Mutational analysis of a minibinder against the LktB peptidase domain

The target was the peptidase C39 domain of the leukotoxin translocation ATP-binding protein LktB from Mannheimia glucosida.

Target sequence: MEANHQRNDLGLVALTMLAQYHNISLNPEEIKHKFDLDGNGLSLTSWLLAAKSLALKAKHIKKEISRLHLVNLPALVWQDNGKHFLLVKVDTDNNRYLTYNLEQDAPQILSQDEFEACYQGQLILV

Starting binder sequence: QEEELFFKQQADRMKRLYLRIFKRLSPEQREIFFDMMESEYERNGEDEDTEEVYEELKEFAKQ

Predicted starting complex, target first:
């Protein structure tokens, strides 16, 4: 039960992957200790503070699906239920969305209906 | 020379990210991935790093 929570902190997983993309290594246990204050995973505010502590420039924005083709990708799709994922490429004209499922550690290509069912309008740009 | 090294390192990281994703796609999903890259290239036009990644992925897919 608790081990699954640690493996399923998808915010920490995402931060680790995005930091590596920017050539920054991090110690996940140190980040968790400093920023996961209640042990239930990083909140949005704590995620942004953790990114700042790593000198990652992160910006939380809200963006409608129809405008995702204008966003510099990859970006982190922030989910209020903690089921965050990476948005890697979009083709809004052909209703295809390449994502990376952080929980399954695997890519997915989503249809419009599938993407609309999960996308809540929030991104973190890094 | 330092700027050229920096851009090469960024291009290498982008290629490795896309290759990691590409290896886990089915053949049908890979075709969609290529269509998505081509659509982005036609729309935006001039990203040499993206074109290089596209060609490398096409070579990988022949194996």
């Amino acid at each position: 039960m608790e081990a699954n929570h640690q493996r399923n902190d998808l915010g920490l997983v995402a931060l680790t992957m995005l930091a590596q993309y920017h050539n920054i290594s991090l110690n996940p246990e140190e980040i968790k200790h400093k920023f996961d204050l209640d042990g239930n995973g990083l909140s949005l505010t704590s995620w942004l503070l953790a990114a700042k502590s790593l000198a990652l420039k992160a910006k939380h924005i809200k963006k409608e699906i129809s405008r995702l083709h204008l966003v510099n990708l990859p970006a982190l799709v922030w989910q209020d239920n903690g089921k965050h994922f990476l948005l890697v490429k979009v083709d809004t004209d052909n209703n295809r969305y390449l994502t990376y499922n952080l929980e399954q550690d695997a890519p997915q290509i989503l249809s419009q209906d599938e993407f609309e069912a999960c996308y809540q309008g929030q991104l973190i740009l890094v | 020379q330092e700027e050229e090294l920096f851009f090469k390192q960024q291009a290498d990281r982008m290629k490795r990210l896309y290759l990691r994703i590409f290896k886990r796609l089915s053949p049908e999903q890979r075709e969609i991935f290529f269509d998505m890259m081509e659509s982005e290239y036609e729309r935006n036009g001039e990203d040499e790093d993206t074109e290089e990644v596209y060609e490398e992925l096409k070579e990988f897919a022949k194996q």

All structures and outcomes were computed, and none was measured by experiment.

(1) The binder mutant R20->S/S39->K altered both interface helices. R20, in the first, had touched target M17, hydrogen-bonded to Y100 and formed a salt bridge with D105; S39, in the second, had grazed target D91 and N94. The pair was predicted to be neutral for binding and was not kept. S20 hydrogen-bonded to target Y21, perhaps offsetting the losses, while K39 lay near the like-charged target R96.

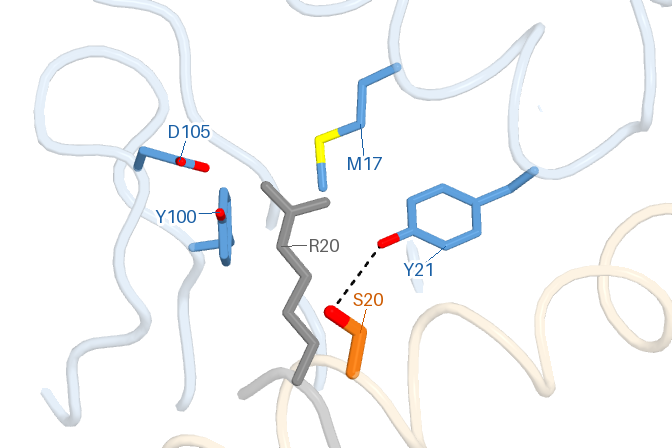
Binder R20->S is shown with target M17, Y21, Y100 and D105, with the old side chain gray, the new one orange and target residues blue. Here and below, any dashes link polar atoms that lie close in one sampled model; some don't hold up in repeat predictions, and the text doesn't count them.

(2) R20->H/R24->N replaced both arginines paired with target D105; R24 had also touched target P107. The mutant was classified as affinity-neutral in the prediction and set aside. H20 kept the hydrogen bond to target Y100 and added contact with Y21, while N24 touched only P107. The salt bridges thus seemed dispensable in the starting design.

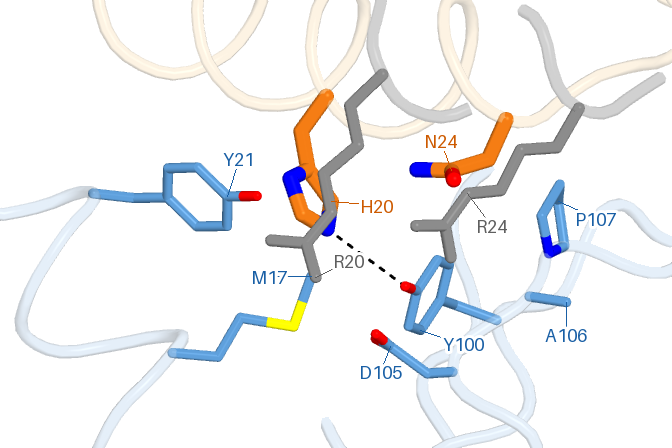
Binder R20->H/R24->N is shown with target M17, Y21, Y100, D105 and P107.

(3) In R13->N/L17->W/S39->N, the outgoing R13 had grazed target Y21, L17 had rested against Y21 and P74, and S39 had skimmed D91 and N94. Modelled binding was stronger than for the starting design, and this mutant became the current lead. W17 spread across target Q20, Y21, P74, L86 and V88 and hydrogen-bonded to the M17 backbone. N13 bonded to the backbone of target Q20 and Y21, and N39 to D91. The larger ring and added hydrogen bonds probably outweighed contacts lost elsewhere, although no single mutation could be credited.

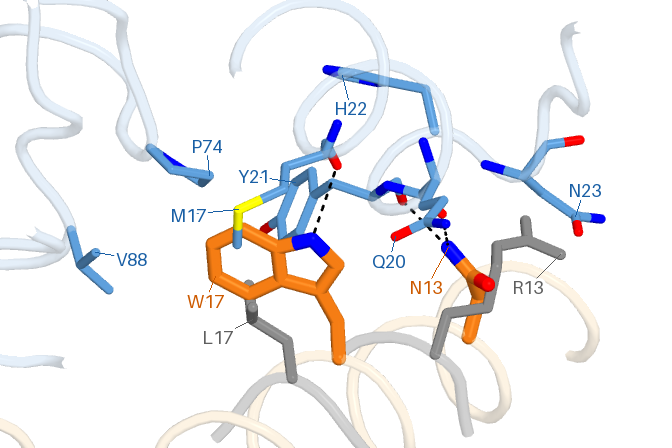
Binder L17->W/R13->N is shown with target M17, Q20, Y21, N23, P74 and V88.

(4) E40->M/R43->E changed two second-helix residues that had formed salt bridges with target K89 and D93, respectively. The pair was a large setback for predicted binding and was discarded. No reliable complex was obtained. Losing both bridges and placing an acid near target D93 was a plausible cause.

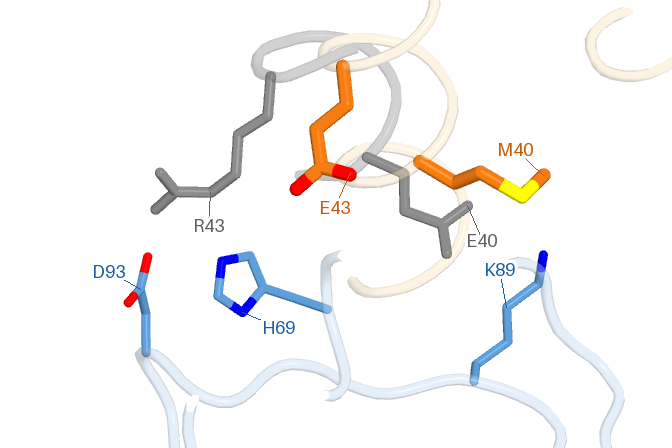
Binder E40->M/R43->E is shown with target H69, K89 and D93.

(5) In Q10->E/R24->K, Q10 had made no lasting target contact, while R24 had touched target A106 and P107 and bonded to the D105 backbone. The prediction classified the mutant as affinity-enhancing, making it the current lead. K24 kept the backbone bond, restored the salt bridge to target D105 and hydrogen-bonded to Y100; E10 reached target N23. Lysine may have fitted this polar site better, though both mutations could have contributed.

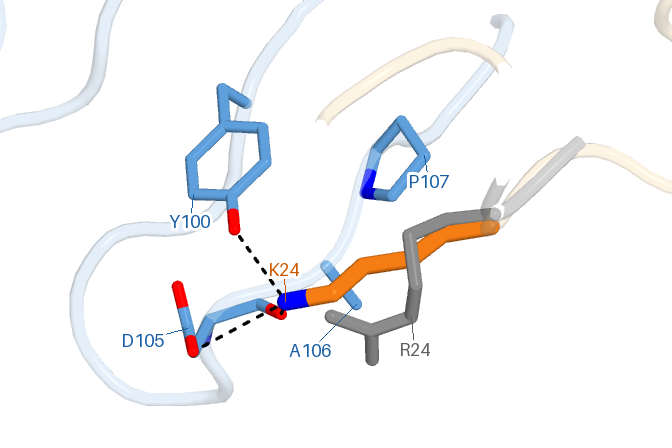
Binder R24->K is shown with target Y100, D105, A106 and P107.

(6) W17->T/M36->D replaced the tryptophan lying across target Y21, P74 and V88 and a methionine resting on target strand residues K89 to D91 and R96 to L98. Against the current lead, computed binding was far weaker, and the mutant was dropped. It had no dependable pose, probably because two broad nonpolar contacts were removed and an acid was introduced near target D91.

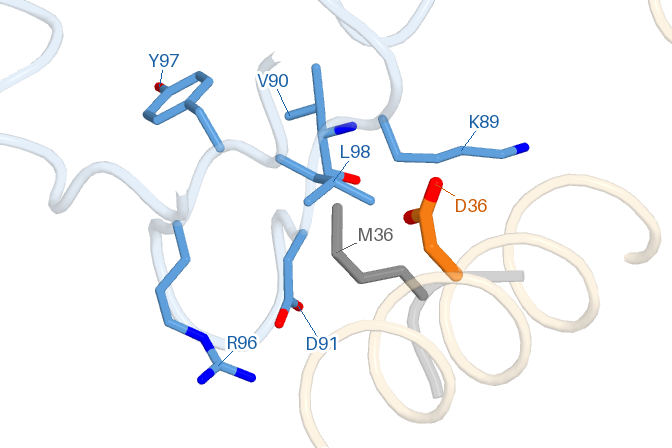
Binder M36->D is shown with target K89, V90, D91, R96, Y97 and L98.

(7) K24->E/I32->V changed the lysine bonded to target Y100 and D105 and an isoleucine touching target R96 and I109. The pair was a predicted setback and was not retained. V32 preserved both contacts, whereas E24 kept only target P107. Charge reversal beside D105 was therefore the likelier cause.

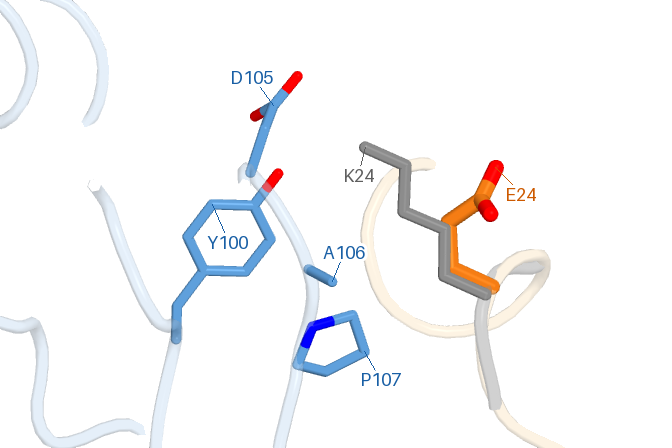
Binder K24->E is shown with target Y100, D105, A106 and P107.

(8) I32->E/F33->M altered neighbors in the second helix that had contacted target R96 and I109, and K89 and L98, respectively. The mutant was computed to be affinity-enhancing and became the current lead. E32 retained only target I109 and M33 only L98, so the contacts did not explain the gain.

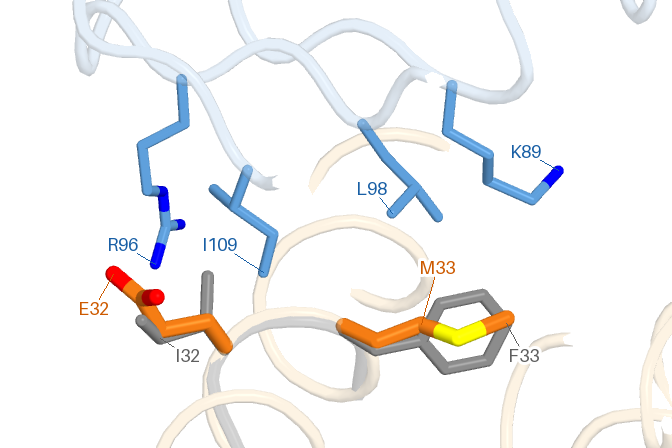
Binder I32->E/F33->M is shown with target K89, R96, L98 and I109.

(9) In Y18->F/V53->L, Y18 had lain against target Y21 and K89, while V53, in the third helix, had no stable target contact. Predicted binding was far weaker than for the current lead, which was kept. The complex could not be modelled with confidence. The tyrosine hydroxyl may have mattered, although it had no identified hydrogen bond to the target, and L53 may have disturbed the binder's fold.

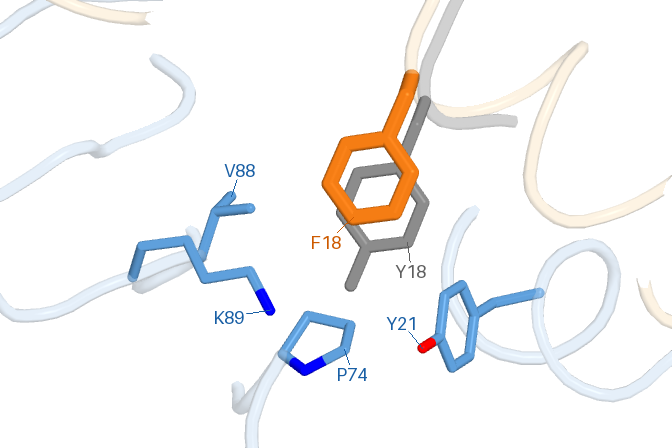
Binder Y18->F is shown with target Y21, P74, V88 and K89.

(10) N13->R/R20->S removed an asparagine bonded to the backbone of target Q20 and Y21 and an arginine paired with target D105. This was a large setback in the model and was rejected. R13 touched target Y21, H22 and N23 but lost the Q20 bond, and S20 made no lasting contact. Both residues had been tolerated earlier, suggesting that their effects depended on the surrounding sequence.

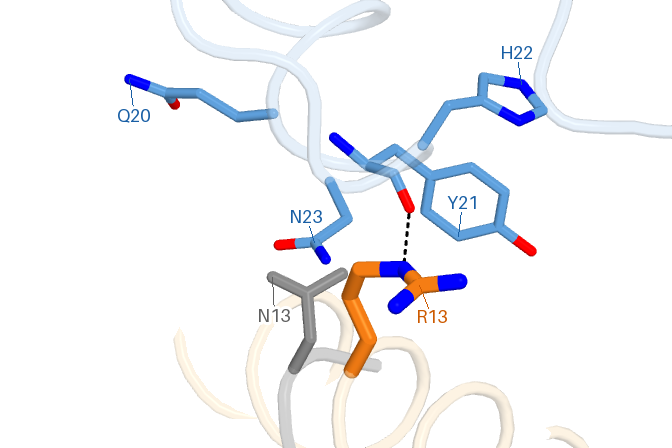
Binder N13->R is shown with target Q20, Y21, H22 and N23.

(11) M14->W/Y18->E replaced two residues adjoining target Y21, of which Y18 also reached K89. The predicted classification was strongly affinity-reducing, and the mutant was dropped. W14 still touched target Y21, but E18 only brushed it, and binder N13 lost both backbone bonds. The added bulk or the lost ring may have displaced the first helix.

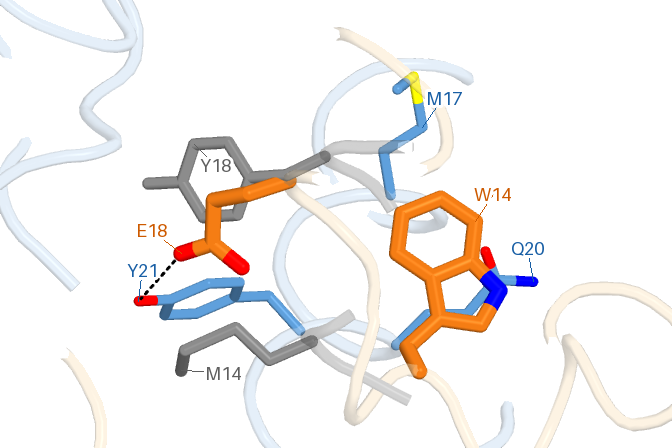
Binder M14->W/Y18->E is shown with target M17, Q20 and Y21, with the old binder superposed on the new pose.

(12) In N39->R/R43->S, N39 had hydrogen-bonded to target D91 and R43 had leaned on target H69. Relative to the current lead, expected binding was far weaker, so neither mutation was kept. R39 lay near target R96 and S43 lost contact. Since lysine at 39 had been tolerated in mutant 1, the lost interactions may have mattered more than repulsion.

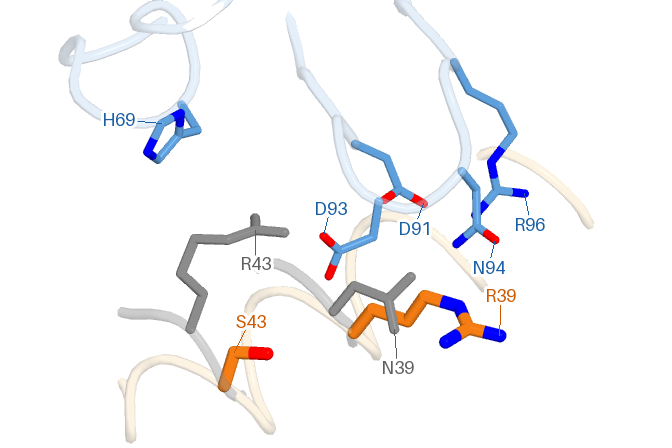
Binder N39->R/R43->S is shown with target H69, D91, D93, N94 and R96.

(13) I21->Y/K24->S/E40->M changed an isoleucine seated among target V88, Y100 and P107, the lysine bonded to Y100 and D105, and the glutamate paired with K89. The combination was a major predicted setback and was discarded. No credible pose emerged. Crowding by tyrosine and the loss of two salt bridges could each have contributed.

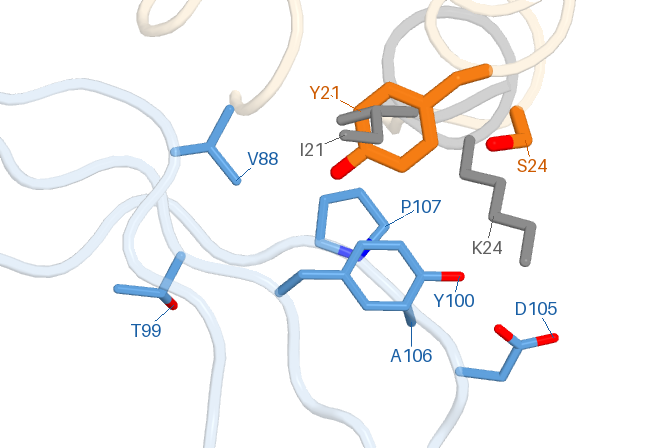
Binder I21->Y/K24->S is shown with target V88, Y100, D105 and P107, with the mutant superposed on the earlier design's pose.

(14) In F7->K/M14->K, F7 had made no persistent target contact and M14 had touched target Y21. The mutant was classed as affinity-enhancing in the model and became the current lead. K7 remained off the interface, K14 still lay against target Y21, and binder N39 added contact with target D91. These small differences did not clearly account for the gain.

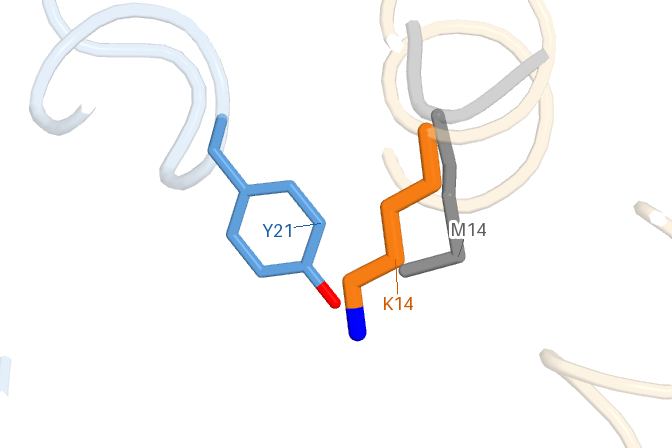
Binder M14->K is shown with target Y21.

(15) R20->G/L25->F replaced an arginine bonded to target Q20 and D105 and a loop leucine touching target P107. Computed binding was far weaker than for the current lead, which remained in place. G20 made no lasting contact. F25 extended to target L98 and I109, but binder I21 lost target V88 and binder K24 lost its D105 backbone bond. Glycine may also have destabilized the helix.

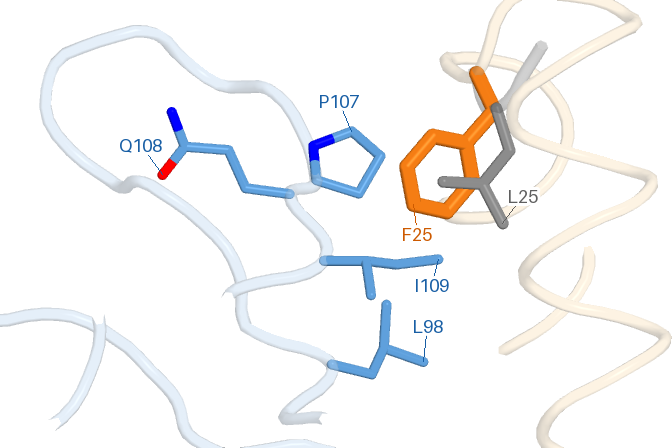
Binder L25->F is shown with target L98, P107, Q108 and I109.

(16) L25->F/M37->T paired the same loop mutation, beside target P107, with replacement of a methionine touching target K89. The pair was a large setback for predicted binding and was rejected. T37 lost contact, presumably being too short. F25 again reached target L98 and I109, while binder W17, R20 and I21 lost interactions with target M17, D105 and V88, respectively.

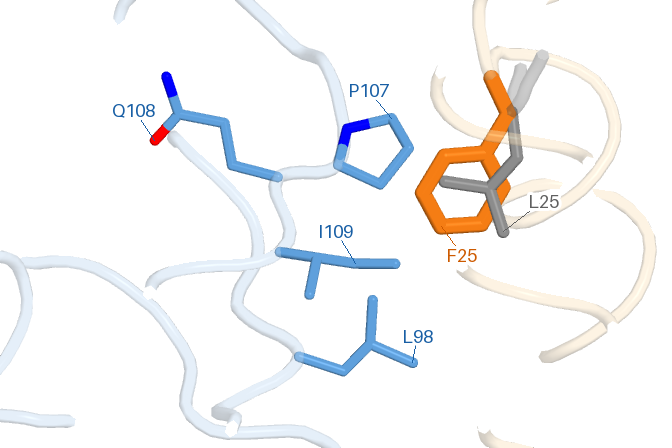
Binder L25->F is shown with target L98, P107, Q108 and I109.

(17) L25->F/V53->L combined the mutation beside target P107 with one at a position off the interface. The mutant was predicted to be affinity-reducing and was not kept. L53 made no stable target contact, and F25 added target L98, Q108 and I109, but the same three first-helix interactions disappeared. Binder I21 lost target V88 in every F25 mutant, suggesting that the ring shifted the first helix.

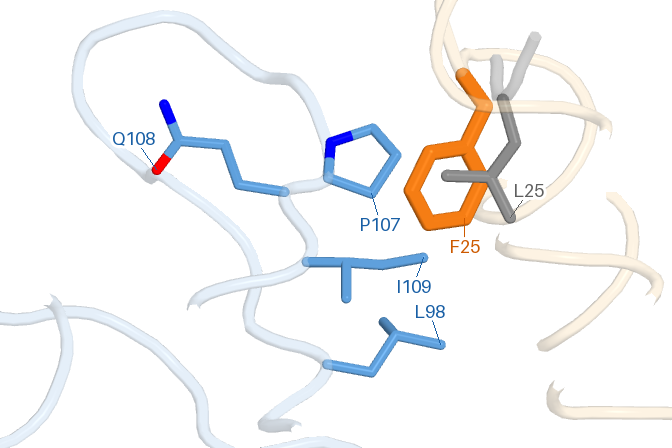
Binder L25->F is shown with target L98, P107, Q108 and I109.

(18) I21->S/E40->D shortened the residue seated among target V88, Y100 and P107 and the partner of target K89. Modelled binding was far weaker than for the current lead, and the mutant was discarded. No trustworthy complex was found. Serine probably left a nonpolar site unfilled, and aspartate may have fallen short of K89.

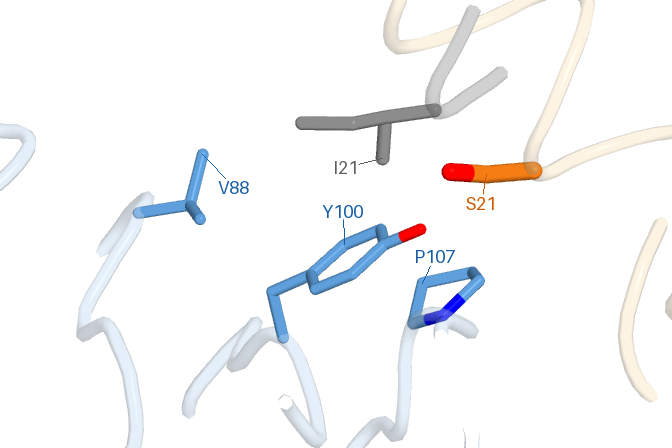
Binder I21->S is shown with target V88, Y100 and P107.

The best design was mutant 14, which carried F7->K/Q10->E/R13->N/M14->K/L17->W/R24->K/I32->E/F33->M/S39->N. Its interface was modelled with confidence, and its predicted binding was far stronger than that of the starting design.

Final binder sequence: QEEELFKKQEADNKKRWYLRIFKKLSPEQREEMFDMMENEYERNGEDEDTEEVYEELKEFAKQ

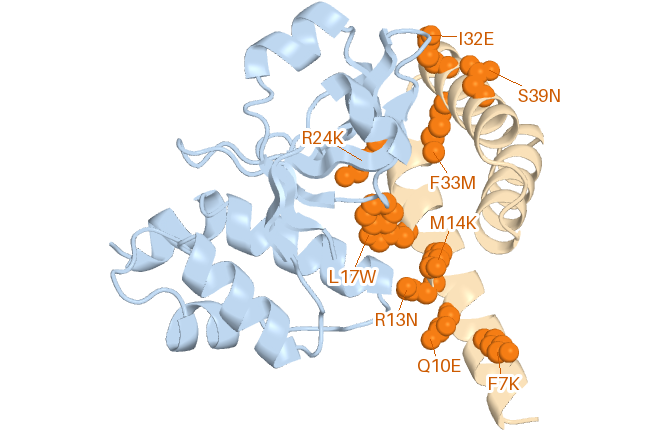
The final complex is shown with the target pale blue, the binder pale orange and side chains that differ from the start as orange spheres.

Overall, the predictions favored a nonpolar center spread over two helices, although mutations were always combined and individual roles remain inferred. Binder W17 supplied a large ring against target Y21, P74 and V88, with tyrosine beside it at 18. Binder I21 provided a medium aliphatic side chain among target V88, Y100 and P107, and methionines at 33, 36 and 37 covered the target strands around K89 and L98.

Around this center, the predictions favored complementary polar groups: asparagine at binder position 13 for the backbone of target Q20 and Y21, R20 and K24 for target D105, N39 for target D91, and E40 for target K89. Binder D35 paired with target R96, and R43 touched target H69. The predictions disfavored mutants that shrank binder residue 17, 36 or 37, replaced Y18, I21 or E40, placed an acid at 24, or put phenylalanine at 25, where added local contact came with losses along the first helix.